# Fitting a minibinder around a tyrosine on VC_2383

A tyrosine sits on a helix of VC_2383, an uncharacterized HTH-type transcriptional regulator from Vibrio cholerae, offering a ring to pack against and a hydroxyl for hydrogen bonding. Here a 66-residue minibinder is modelled against the surrounding site. All structures and binding effects are model predictions, and experiments might tell a different story.

Target sequence: MLLEGIETLLVLSKEKTMSRTGSQLYISQSAVSKRIANLEKKLGKKLIVPAGRHIKLTADAEQLIASIGPTFNELHGLIFEQQTLEDNTLLRMDCSETLVAGYLGQTMGQHRKQDPHWVITTNHTPRIVENVQSGKATLGFCAGYLPANHGLLTFHLGDEPFTVISQAPLHALPSELITNDLANPANTYQAAMLHKQGIRPAMEMDSYTAAAQLALGGMLPALVPRSIVSTLKIEPQHCFDFAELADLTRPIHICLRASRYRSSRVQALITALHDAVPKAVLAPSA

Starting binder: MRDRLEVLETQLETARRRKPSESEKSIYRQMLEQARRELEESPGDDSEMRREVIRAYRELERILNQ

A model of the two together, with the target as the first chain:
């Protein structure tokens, strides 16, 4: 009843028409319309308005989908685990962009052949953790330190080293670097190391890819994680490692709510993510 | 502690069906470490759930060390 209405609204938000929604749910277009109308009556809010061939969601509908959709998907996954039906519930992985760009292409392309029912979104680690805690994401794939007291099941995949990118050869540790956003709490460890070494973050970028490209163009050297070298296929002659920065690493984690671990599909994704990060890229264990 | 038991038992089911890969062993080690820390954080909580976690911990550790 209420859950039928929410399910119908979620499908309608993706399919955009009553007809396609009905086809997806194996019900008539009129049944779709009735379920939405009943949901609107129960909530006391308009959720849809007509827009030509398609429907348009109201602001109230968009807020409802954002707040309830992840929890509804989690409930569906748990119910399907108790049934003999094939589990095709959409799994959402919220990932640090650099890890997607550097490591996930081939492994996740291969995994899609076995299980096509997942999507990747990208965010910074604090937002990823929030999305996993709320159930908006099934899994987090995080670069950098996790917030304290997150309450999640985590797997540490290793510590990713940084490197210095420069167009010209570097013969000593630079006094200035292009860096990422050091105000992001997930990156404060970088700020601490740079301060210890007397290095000024001359330019803070929201994108390591942008930082690397500026460095390759000769502006200033850039401090980037090794995943960027993989992403951009940066030649070794442009990568410079300094003993003073050898301890500068970032952890790579998978995080999830512990209740999601019982899904075999989730376990398979965790293994795929674990295998996607090459051990050769990671810092040696202490 | 209930969530911890469910995670460990889920992993034991997989481990009994096939020999773990090196990546799976890495995951198992982390599960064991997390369980150990939880048990240490509540040493006065002597419950049936706690005893079941210890049992599952020991069984998964045994499989890992084969």
């Amino acid at each position: 009843m209420l859950l039928e209405g929410i399910e119908t609204l979620l499908v309608l938000s993706k399919e955009k028409t009553m007809s396609r929604t009905g086809s997806q749910l194996y019900i008539s277009q009129s049944a779709v319309s009735k379920r939405i109308a009943n949901l609107e009556k129960k909530l006391g809010k308009k959720l849809i308005v007509p827009a030509g061939r398609h429907i348009k969601l109201t602001a109230d509908a968009e807020q409802l989908i954002a707040s309830i959709g992840p929890t509804f998907n989690e409930l569906h996954g748990l119910i399907f685990e108790q049934q003999t039906l094939e589990d095709n519930t959409l799994l959402r992985m919220d990932c640090s962009e650099t890890l997607v760009a550097g490591y996930l292409g081939q492994t996740m392309g291969q995994h899609r052949k076995q299980d096509p029912h997942w999507v990747i979104t990208t965010n910074h680690t604090p937002r990823i953790v929030e999305n996993v805690q709320s159930g908006k994401a099934t899994l987090g794939f995080c670069a950098g330190y996790l917030p304290a007291n997150h309450g999640l099941l985590t797997f540490h995949l290793g510590d990713e080293p940084f490197t210095v990118i420069s167009q010209a050869p570097l013969h000593a540790l630079p006094s200035e670097l292009i860096t990422n956003d050091l105000a992001n709490p997930a990156n404060t460890y970088q700020a601490a190391m740079l301060h210890k070494q007397g290095i000024r973050p001359a330019m803070e970028m929201d994108s390591y890819t942008a930082a690397a490209q500026l460095a390759l163009g000769g502006m200033l050297p850039a401090l980037v994680p090794r995943s960027i070298v993989s992403t951009l296929k940066i030649e070794p002659q442009h990568c410079f490692d300094f003993a003073e920065l050898a301890d500068l690493t970032r952890p790579i984690h998978i995080c999830l709510r512990a209740s999601r671990y019982r899904s075999s599909r989730v376990q398979a994704l965790i293994t795929a993510l674990h295998d996607a990060v090459p051990k050769a890229v990671l810092a040696p264990s202490a | 502690m209930r969530d911890r038991l469910e995670v460990l038992e889920t992993q034991l089911e997989t481990a009994r069906r096939r020999k773990p890969s090196e990546s799976e062993k890495s995951i198992y080690r982390q599960m064991l470490e997390q369980a150990r820390r939880e048990l240490e954080e509540s040493p006065g909580d002597d419950s049936e759930m706690r005893r079941e976690v210890i049992r599952a911990y020991r069984e998964l550790e045994r499989i890992l060390n084969q």

The binder's first helix runs past that tyrosine, Tyr261, and the target's nearby Ala258 and Arg262. Its second helix meets a target strand carrying Phe155 and His156, and a target helix carrying His274. A script picks the mutations, and each design is compared with the current lead, initially the starting binder.

## 1. What does Glu6→Asp do?

Predicted affinity stays about the same. Glu6, on the binder's first helix, forms a salt bridge with the target's Arg262. The shorter aspartate keeps the charge but only grazes the arginine, suggesting that the bridge contributes little.

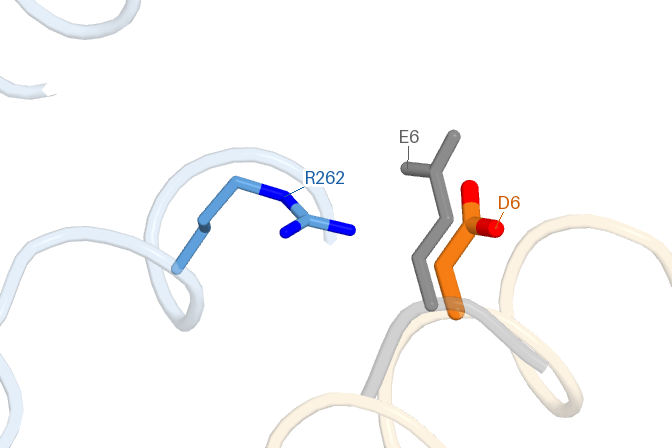
Glu6→Asp beside the target's Arg262, with the old side chain in gray, the new one in orange and the target residue in blue. Throughout, dashed lines are the polar contacts of just the one model drawn; only those that persist from model to model count as bonds in the text.

## 2. How does Glu6→Asp + Gln30→Ala fare?

The pair leaves predicted affinity essentially unchanged. This time Asp6 does bridge to Arg262. On the second helix, Gln30 lies against the target's Phe155 and His156 and hydrogen-bonds to the His156 backbone, whereas alanine only brushes His156. The binder's Met31 also loses contact with Tyr261. The contacts do not explain why these losses are tolerated.

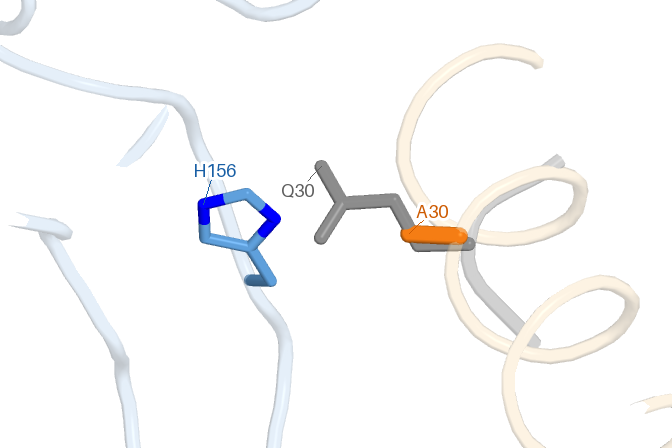
Gln30→Ala near the target's His156, with the old binder laid onto the new pose.

## 3. What happens with Asp3→Gly + Ser26→Gly?

Predicted affinity decreases. In the current lead, Asp3 rests on the target's Ala258 and Ser26 hydrogen-bonds to its His274, but the mutant cannot be placed reliably. Glycine removes both side chains and tends to loosen helices. Either effect could matter, and neither mutation can be blamed alone.

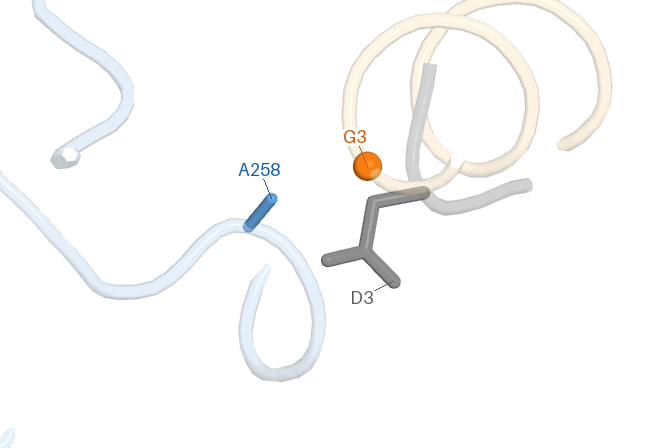
Asp3→Gly beside the target's Ala258.

## 4. What comes of Gln11→Tyr?

This mutation decreases predicted affinity. Gln11, on the first helix, both touches and hydrogen-bonds to the target's Tyr261. With tyrosine there, no dependable binding arrangement emerges. A bulky, rigid ring may be hard to accommodate so close to the target's own.

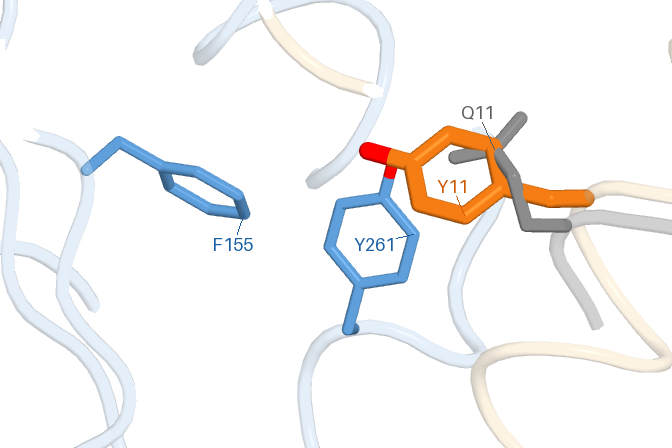
Gln11→Tyr with the target's Phe155 and Tyr261.

## 5. How does Val7→Arg play out?

With arginine, predicted affinity decreases. Val7 nestles against the target's Leu153 and Tyr261, a largely nonpolar patch. The mutant's placement is uncertain, but a long, charged side chain is plausibly a poor match for that surface.

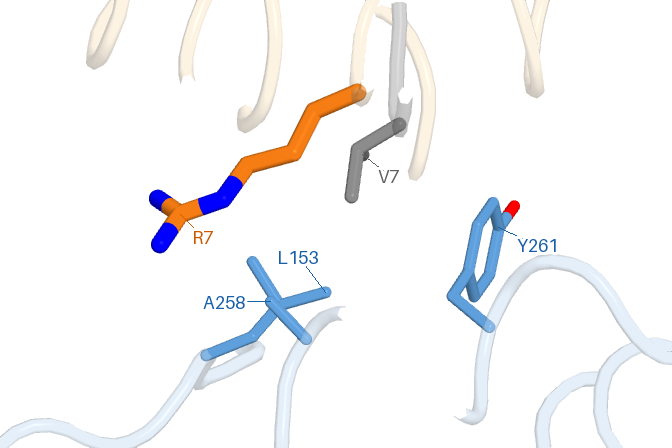
Val7→Arg among the target's Leu153, Ala258 and Tyr261.

## 6. What does Ser26→Gln do?

Predicted affinity holds steady. On the second helix, serine's hydrogen bond to the target's His274 gives way to glutamine packing against the same residue. The two kinds of contact appear to serve about equally well.

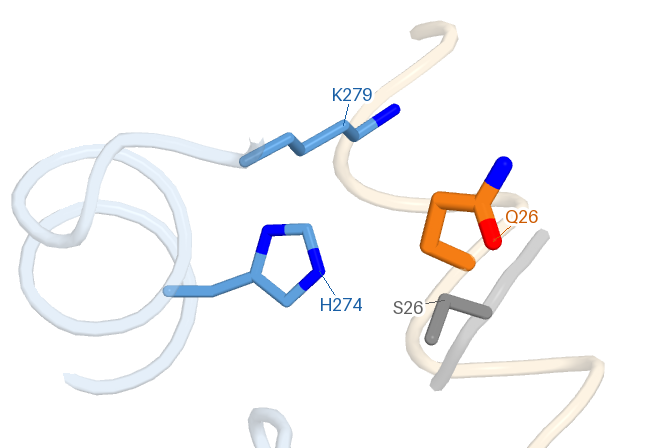
Ser26→Gln with the target's His274 and Lys279.

## 7. What follows from Glu6→Lys?

Reversing the charge makes little difference to predicted affinity. The salt bridge to the target's Arg262 disappears, and lysine finds no lasting partner. As in the first design, the interface does not seem to depend on this ion pair.

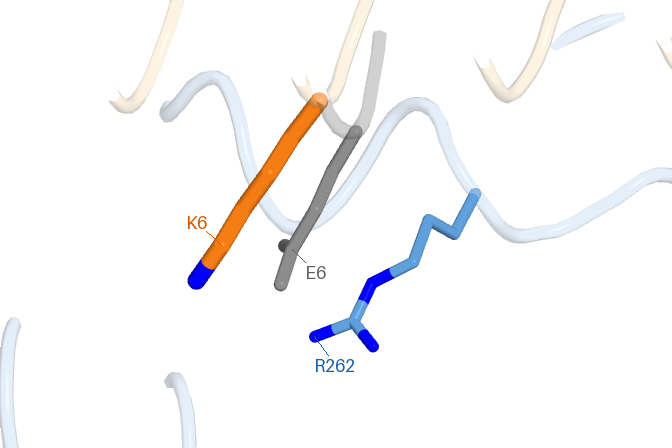
Glu6→Lys near the target's Arg262.

## 8. How does Asp3→Arg fare?

There is no clear change in predicted affinity. Where Asp3 leans on the target's Ala258, arginine forms a salt bridge with the target's Glu81 but also approaches its positively charged Arg257. Attraction and repulsion may roughly cancel.

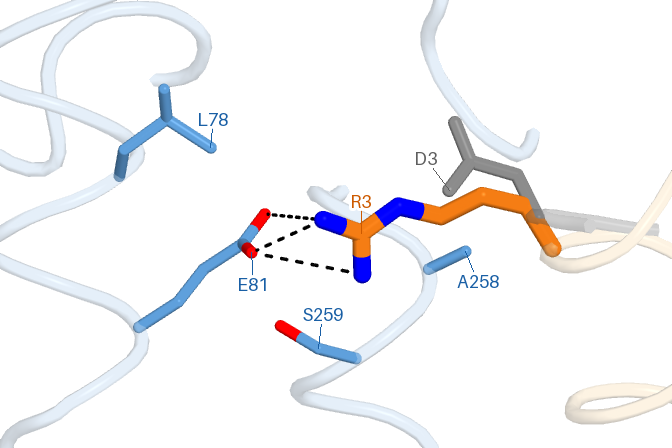
Asp3→Arg with the target's Leu78, Glu81, Ala258 and Ser259.

## 9. What happens with Ser26→Thr?

Predicted affinity is about level, so the starting binder remains the current lead. Threonine keeps a hydroxyl and adds a methyl group, yet it sits against the target's His274 without the hydrogen bond. As with glutamine, simple packing seems sufficient.

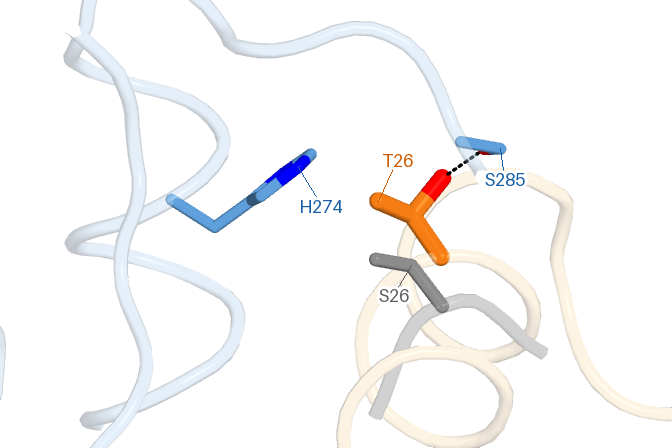
Ser26→Thr with the target's His274 and Ser285.

## 10. What comes of Gln11→Ala?

Predicted affinity increases sharply, and this design becomes the current lead. Alanine gives up glutamine's hydrogen bond and nearly all its contact with the target's Tyr261, so contacts alone do not explain the gain.

Given the decrease with tyrosine here, one reading is that a small side chain lets the helix settle more comfortably against the target. Alanine's strong preference for helices may also help.

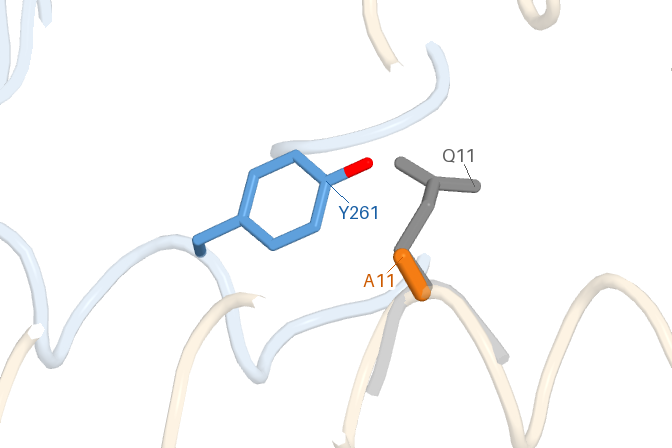
Gln11→Ala beside the target's Tyr261.

## 11. How does Asp3→Trp + Gln30→Thr play out?

Against the current lead, now carrying Ala11, predicted affinity decreases steeply. The mutations replace the binder residues that meet the target's Ala258, Phe155 and His156, and the resulting complex is too uncertain to read. Tryptophan might be too bulky, or the branched threonine might strain the second helix. Neither is tried alone, so the cause stays open.

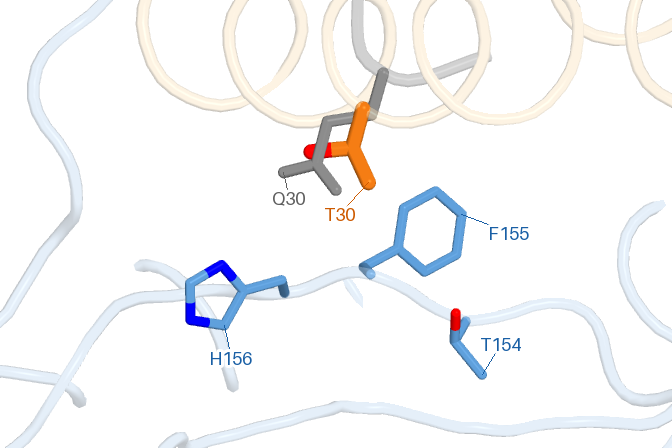
Gln30→Thr facing the target's Thr154, Phe155 and His156.

## 12. What does Val53→Ala do?

Predicted affinity hardly moves, and the mutation is not kept. Position 53 lies on the binder's third helix, where neither valine nor alanine makes sustained contact with the target, which probably accounts for the result.

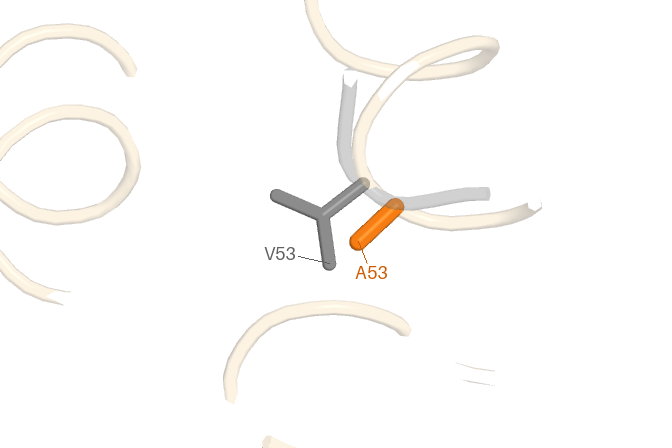
Val53→Ala, with no target residue close enough to be drawn.

## 13. What follows from Glu6→Tyr + Met31→Ile?

Together they increase predicted affinity, and both join Ala11 in the current lead. Tyr6 trades the salt bridge for packing across the target's Ala258, Ser259 and Arg262, plus a hydrogen bond to the Ser259 backbone. Arg262 also gains contact with the binder's Thr10 and a salt bridge with its Glu13.

Ile31, like methionine before it, presses against the target's Phe155 and Tyr261. The new contacts cluster along the first helix, but the gain cannot be assigned to either mutation alone.

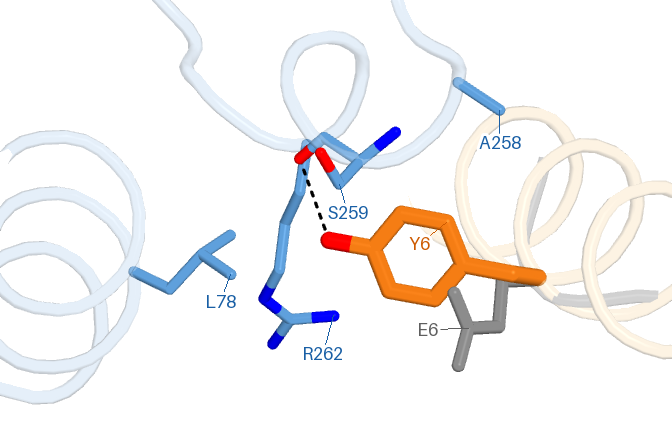
Glu6→Tyr with the target's Leu78, Ala258, Ser259 and Arg262, and the old binder laid onto the new pose.

## 14. How does Asp3→Asn fare?

Predicted affinity is much the same, and Asp3 stays. Asparagine is similar in shape and rests on the target's Ala258 just as aspartate does, suggesting that the negative charge is dispensable.

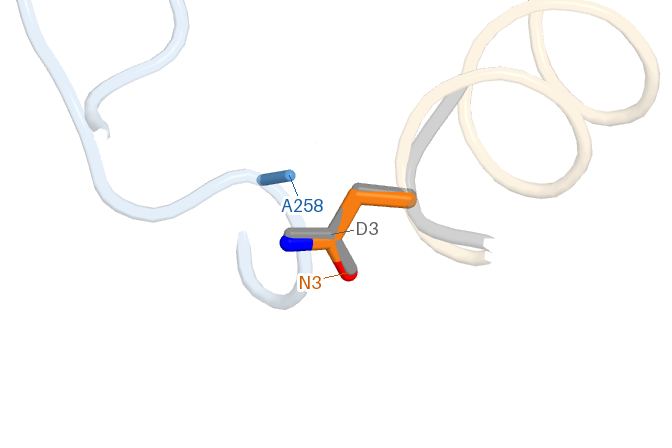
Asp3→Asn beside the target's Ala258.

## What does this target want from a binder?

The best design overall is design 13, carrying Glu6→Tyr + Gln11→Ala + Met31→Ile. Its predicted affinity is far above the starting binder's, and its interface is modelled with confidence.

Final binder: MRDRLYVLETALETARRRKPSESEKSIYRQILEQARRELEESPGDDSEMRREVIRAYRELERILNQ

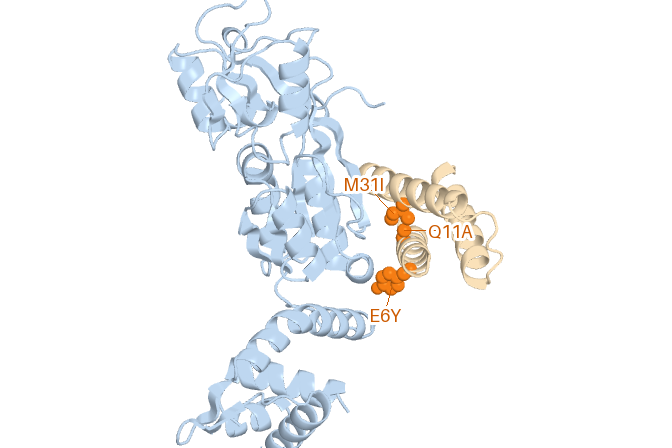
The final complex, with the target in pale blue, the binder in pale orange and the side chains that differ from the start as orange spheres.

The predictions favor a largely nonpolar center, where the binder's Val7, Thr10, Ile27 and Ile31 cover the target's Leu153, Phe155, Tyr261 and Ile270. Beside Tyr261, they favor a small residue at binder position 11, even at the cost of a hydrogen bond. An aromatic Tyr6 is favored in combination with Ile31, with Glu13 taking over the salt bridge to the target's Arg262.

Polar residues surround this center. The binder's Thr14, Ser23 and Gln34 hydrogen-bond to the target's Gln267, Asp275 and Thr154 backbone respectively, though no design tests their importance. Binder position 26 accepts serine, threonine or glutamine, and position 3 accepts aspartate, asparagine or arginine.

The predictions disfavor arginine at binder position 7, tyrosine at 11, glycines at both 3 and 26, and Trp3 combined with Thr30. Overall, they favor covering the target's Tyr261 with compact, mostly nonpolar side chains while leaving it room at position 11.